User: The target is the HTH-type transcriptional regulator RcdA from Actinomycetes.

Target sequence: MASPRTAGTRRYDPDRSDRIIAAALRVVDESGVDGLTFRAVARMADVPLGSITYHFSGKAGLLHAVVRAARERSRDHSTSFLAEAVAEHGLASGVARLVEELTVRQHRQLVMEHELYLLALRDAALRDESRQWSTDFVDLLAHHTDPLTASTLGYLFDGACMQAAVFDTMVFAADIEPEIRRILAADSTR

Starting minibinder: MKESKIMDLLHEVQKKFPGVSSSKKIEFVDEFFEYLEETGIDLEDPDEMMALQEKKLREFLEQ

Predicted structure:
Amino acid sequence: MASPRTAGTRRYDPDRSDRIIAAALRVVDESGVDGLTFRAVARMADVPLGSITYHFSGKAGLLHAVVRAARERSRDHSTSFLAEAVAEHGLASGVARLVEELTVRQHRQLVMEHELYLLALRDAALRDESRQWSTDFVDLLAHHTDPLTASTLGYLFDGACMQAAVFDTMVFAADIEPEIRRILAADSTR
Amino acid sequence: MKESKIMDLLHEVQKKFPGVSSSKKIEFVDEFFEYLEETGIDLEDPDEMMALQEKKLREFLEQ
Repeated sequence: MASPRTAGTRRYDPDRSDRIIAAALRVVDESGVDGLTFRAVARMADVPLGSITYHFSGKAGLLHAVVRAARERSRDHSTSFLAEAVAEHGLASGVARLVEELTVRQHRQLVMEHELYLLALRDAALRDESRQWSTDFVDLLAHHTDPLTASTLGYLFDGACMQAAVFDTMVFAADIEPEIRRILAADSTR
Repeated sequence: MKESKIMDLLHEVQKKFPGVSSSKKIEFVDEFFEYLEETGIDLEDPDEMMALQEKKLREFLEQ
């Protein structure tokens, strides 16, 4: 059921591009990166296959848009969660709870996101997007503490989440909070 | 709260059953709490609760 005024008659439709990207992200969420094909995305978005080829320069262009969309979704969730958690529990517990949220409650999404993040190992075109993914989190922490502490916590966070994804484990707040507090205490002893 | 108990059991299951995937552990813990609610079972003896948990996990993995 397509509107005659918007379907198939426009050269570029930013709303359709956003819907195609959202559908592509759902395809990756459900079937992994290997499942990302123009046909699968066309079915998910309920658009003609030609609409996808018109809006994106090949599968590589679509994949890049999907990686960016996944990064933005992750950043938005982490931003909202951390703001609330820090307000309620303080910085150490707030960061620990975010790690638990991502590695336990969002475990499947965490694994898929690391699949996308690590595409940069073999695809230089995606390297800037993955670097921005790491920078997003350090920037988020810098709203709650000084830049050096934010950078140090960023490495701890990246390591904890990477190991949880790669080794198929969960990181509970009670286990990582002491490590976070050790980092915070070390800064104060200077 | 039920959420706090779910996290506590997940933490314990992770330590005790390292060969089981995290997705399976999450699914099992949700089903185990549903089973306890449906049956009304309330075991105070930790050894009996652990035995029940292990029994139900084995049954879950055999599905």

Every structure here, and every gain, loss or tie in affinity, is computed rather than measured.

The first round is E3D, in the binder's first helix. What happens?

Expert: Predicted affinity stays about the same. Both E3 and the shorter D3 form a salt bridge with the target's R105, so either acid seems able to reach it. The starting design remains the current lead.

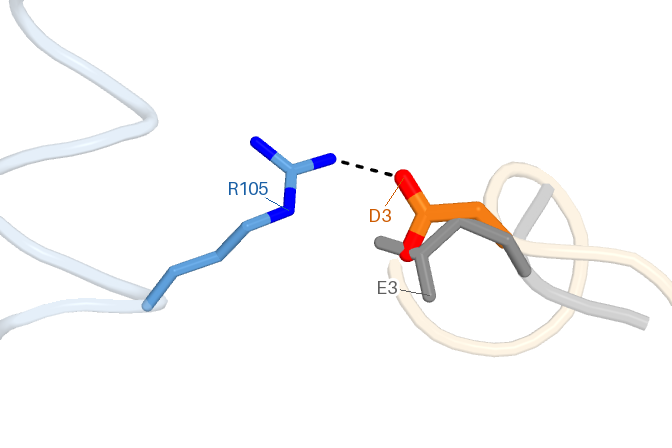
E3D beside R105, with the old side chain gray, the new one orange and target residues blue. Each close-up shows one of several predicted models, with close polar atoms joined by dashes; only those that persist from model to model count as bonds in the text.

User: What about S22N, in the second helix?

Expert: Predicted affinity rises, and N22 joins the current lead. S22 packs against the target's H107, D168 and M170 and hydrogen-bonds with D168. N22 trades the H107 contact for T169, and its amide bonds to the D168 side chain and the T169 backbone. The longer polar group probably suits this target loop better.

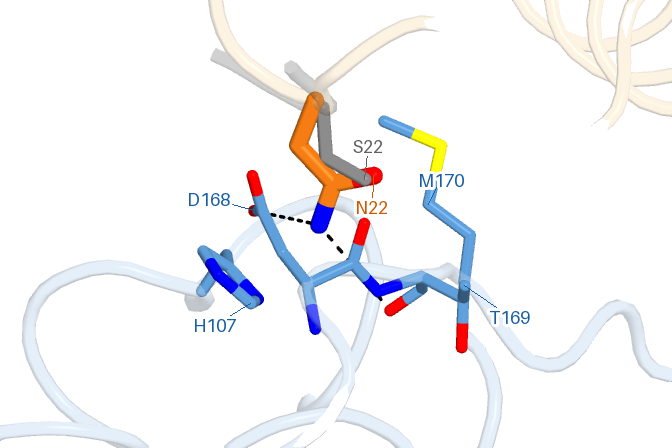
S22N with the target's H107, D168, T169 and M170.

User: How does L10D do, in the first helix?

Expert: Predicted affinity falls sharply, so L10 stays. Leucine rests on the target's M170 and F172, whereas the aspartate variant yields no reliable pose. Placing a charge against those nonpolar side chains is likely costly.

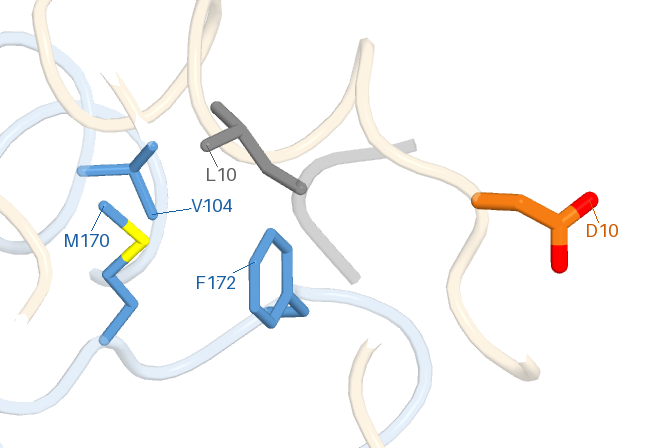
L10D laid onto the earlier design's pose, with the target's V104, M170 and F172.

User: And Q14F, one turn further along?

Expert: This brings a large rise in predicted affinity, and F14 is carried forward. Q14 lies against the target's M170 and F172 and hydrogen-bonds to the M170 backbone. F14 gives up that bond but keeps the packing, and an aromatic ring plausibly suits the greasy surface better.

The binder also shifts. Its K2 gains a salt bridge with the target's E88, while its E3 comes near the like-charged E101. Its L10 leaves M170 and F172, and the backbone of its N22 loses a hydrogen bond to D168. The benefit may therefore reflect the whole rearrangement.

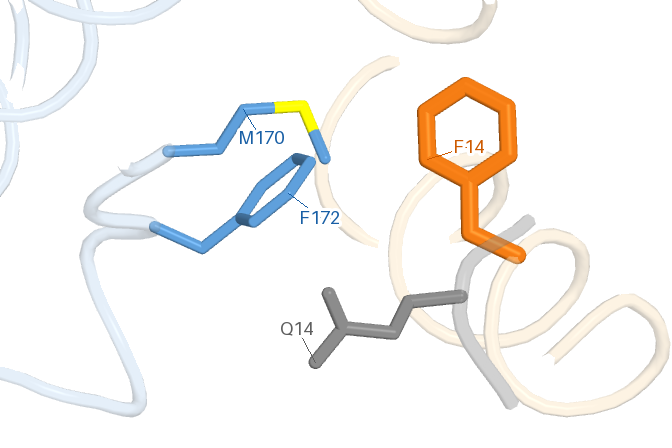
Q14F with the target's M170 and F172, the old binder laid onto the new pose.

User: What does L57F do, in the third helix?

Expert: It leaves predicted affinity essentially unchanged. Neither residue makes lasting contact with the target, so the ring has no evident partner there. The current lead keeps L57.

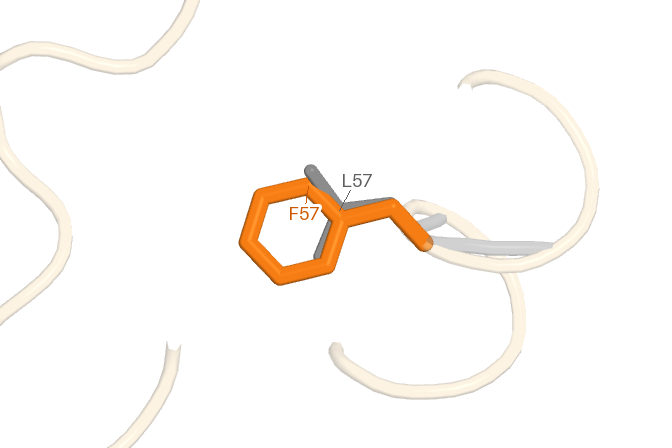
L57F, with no target residue close enough to be drawn.

User: How about K25P, in the second helix?

Expert: Predicted affinity falls steeply, and K25 is retained. Proline still touches the target's M170, as lysine does, but the binder's nearby N22 loses its packing on D168 and M170 and its hydrogen bond to the D168 backbone. Proline lacks a backbone NH and may distort the helix that positions N22.

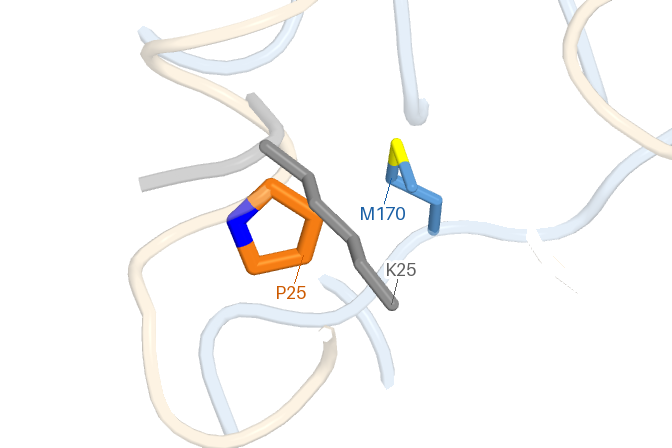
K25P beside the target's M170.

User: Next is F33E, later in that helix.

Expert: Predicted affinity falls, so F33 stays. Its ring packs against the target's R105, and glutamate replaces that contact with a salt bridge. Elsewhere, the binder's E3 gains packing on R105 and moves clear of E101, but its M7 loses V104 and its N22 loses M170. An exposed charge pair apparently cannot make up for the lost packing.

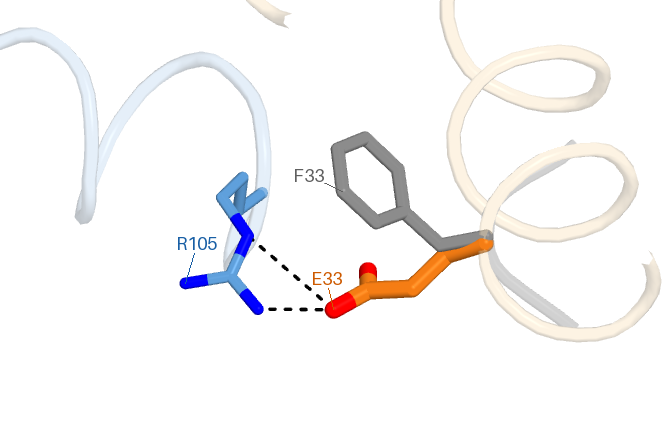
F33E beside the target's R105.

User: What comes of H11L, in the first helix?

Expert: The result is a large fall in predicted affinity, and the current lead keeps H11. Histidine both packs on the target's F172 and hydrogen-bonds to D175. Leucine manages only the packing, and the binder's N22 also stops packing on D168 and M170. This suggests the position needs a polar partner for D175.

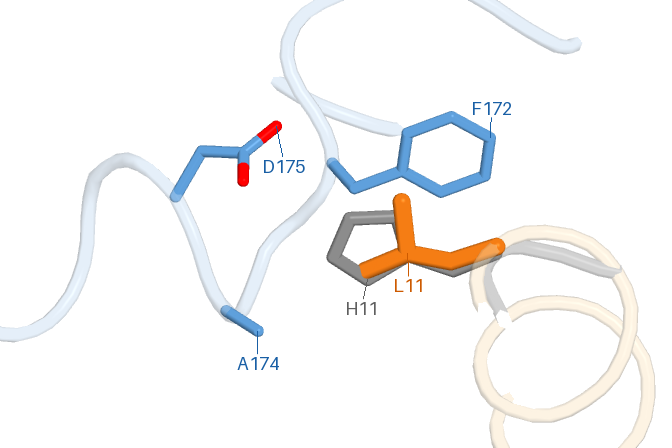
H11L with the target's F172, A174 and D175.

User: And M7Y, a turn earlier?

Expert: Predicted affinity falls a long way, so M7 remains. In the current lead, methionine lies across the target's E100, V104 and F172. Tyrosine adds a hydrogen bond to E101 but loses F172, while the binder's N22 loses M170. Although the binder's E3 no longer sits close to E101, the rigid ring seems a poorer fit than a flexible chain.

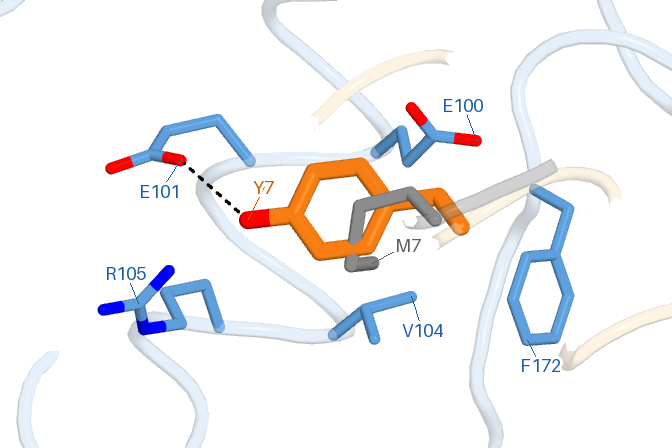
M7Y among the target's E100, E101, V104, R105 and F172.

User: What happens with F14W, in the same helix?

Expert: Predicted affinity falls heavily, and F14 stays. Phenylalanine sits on the target's M170 and F172, but with tryptophan no dependable pose emerges. The larger ring system may be too bulky, though there are no modelled contacts to confirm that.

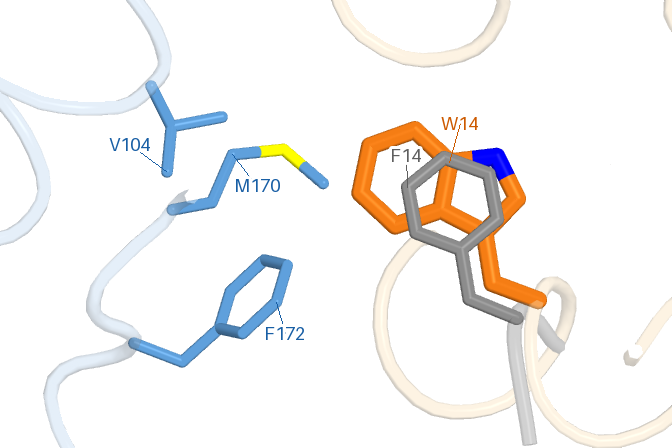
F14W with the target's V104, M170 and F172.

User: How does S4A fare, near the start of that helix?

Expert: Predicted affinity holds roughly steady, and the current lead is unchanged. Both residues pack against the target's R97 and hydrogen-bond to it through their backbone, so the serine hydroxyl appears dispensable.

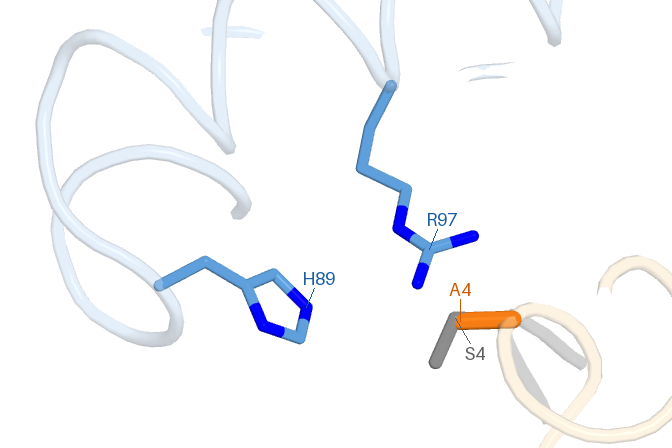
S4A with the target's H89 and R97.

User: What about K2R, in the loop before that helix?

Expert: There is no real change in predicted affinity, so K2 stays. Arginine reproduces lysine's packing and salt bridge with the target's E88, suggesting that either long, positive side chain serves.

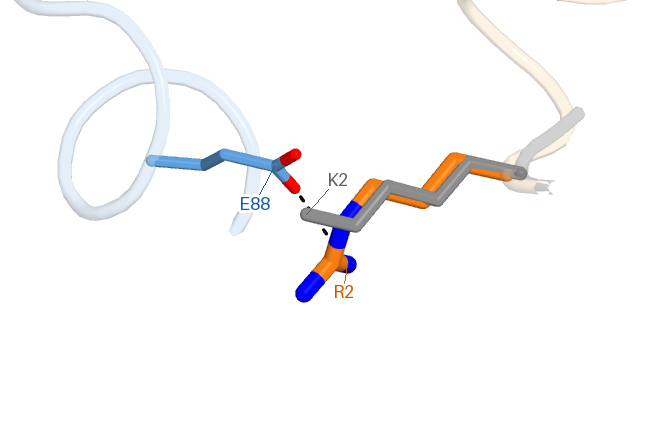
K2R beside the target's E88.

User: And V29T, in the second helix?

Expert: Predicted affinity falls, and V29 is kept. Both residues touch the target's V104, so the contacts alone don't explain it. Threonine has a similar shape but swaps a methyl for a hydroxyl, which is probably less suited to a nonpolar neighbor.

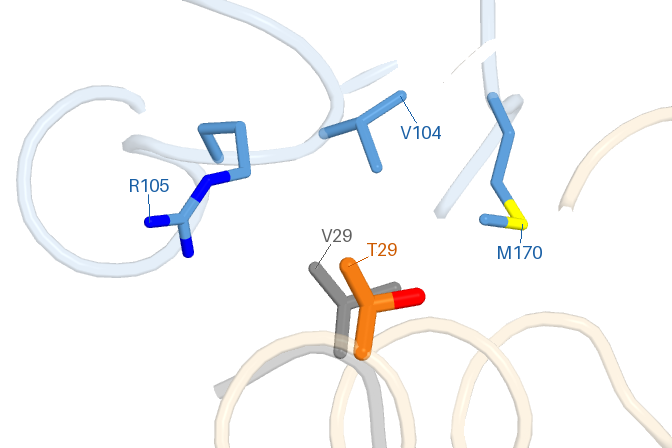
V29T with the target's V104, R105 and M170.

User: Back in the first helix, what does S4Q do?

Expert: Here predicted affinity falls, leaving S4 in place. Glutamine still packs on the target's R97, but the backbone hydrogen bond disappears, and the binder's K2 stops packing on E88. Since alanine is tolerated, the likely problem is glutamine's size.

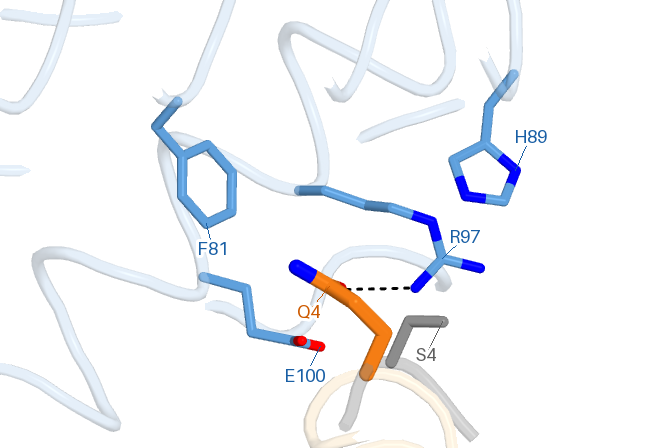
S4Q with the target's F81, H89, R97 and E100.

User: How about I26T, in the second helix?

Expert: The mutation makes predicted affinity fall, so I26 stays. In the current lead, isoleucine packs against the target's H107, D168 and M170, while threonine reaches only H107 and M170. The smaller, more polar side chain presumably fills this space less well.

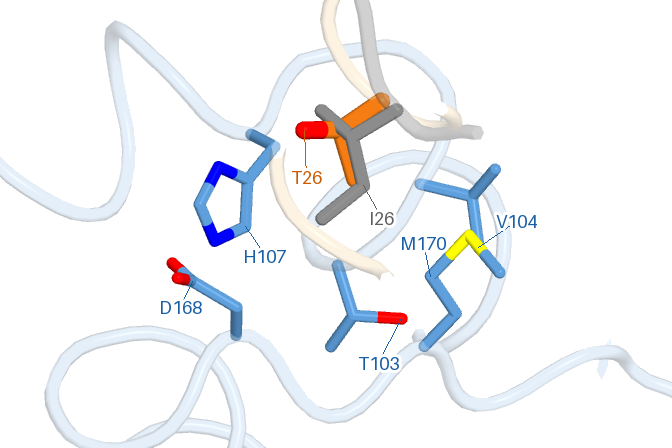
I26T with the target's T103, V104, H107, D168 and M170.

User: What happens with H11M, in the first helix?

Expert: Predicted affinity falls sharply, and H11 is retained. No trustworthy pose is found to compare with histidine's contacts to the target's F172 and D175. Like leucine, methionine cannot replace the hydrogen bond to D175, which may explain both results.

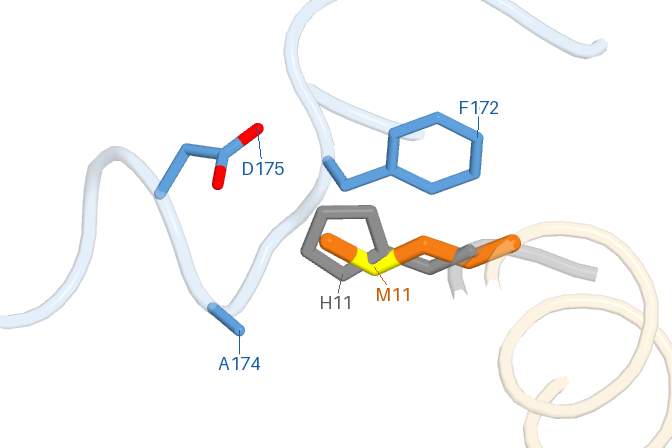
H11M with the target's F172, A174 and D175.

User: Which design comes out best overall?

Expert: The one carrying S22N and Q14F, which has a confidently modelled interface and far higher predicted affinity than the start.

Final sequence: MKESKIMDLLHEVFKKFPGVSNSKKIEFVDEFFEYLEETGIDLEDPDEMMALQEKKLREFLEQ

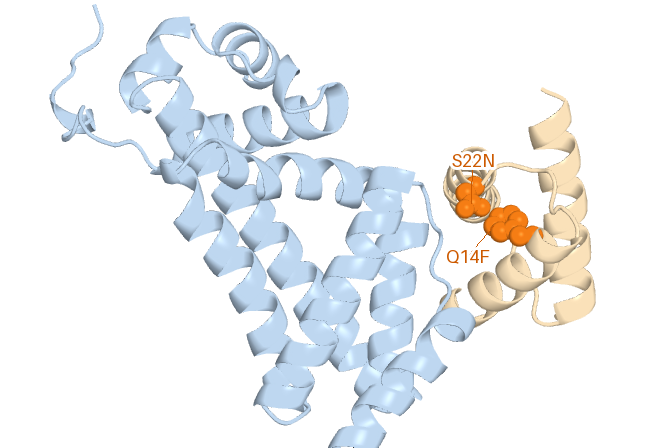
The whole final complex, with the target pale blue, the binder pale orange and the side chains that differ from the start as orange spheres.

User: So what does this target want from a binder?

Expert: The predictions favor well-fitted nonpolar packing on the target's V104, M170 and F172. On the binder, that means flexible methionine at 7, phenylalanine at 14, isoleucine at 26 and valine at 29, with F33 lying against the target's R105.

Around that patch, they favor histidine at binder position 11 to bond with the target's D175, and asparagine at 22 against the D168 loop. At the edge, the binder does equally well with lysine or arginine at 2 for E88, serine or alanine at 4 for R97 and, at least in the starting pose, either acid at 3 for R105.

The predictions disfavor acids at binder positions 10 and 33, threonine at 26 and 29, proline at 25, nonpolar replacements for H11, and extra bulk from glutamine at 4, tyrosine at 7 or tryptophan at 14. A new salt bridge or hydrogen bond appears to be a poor trade when it costs existing packing.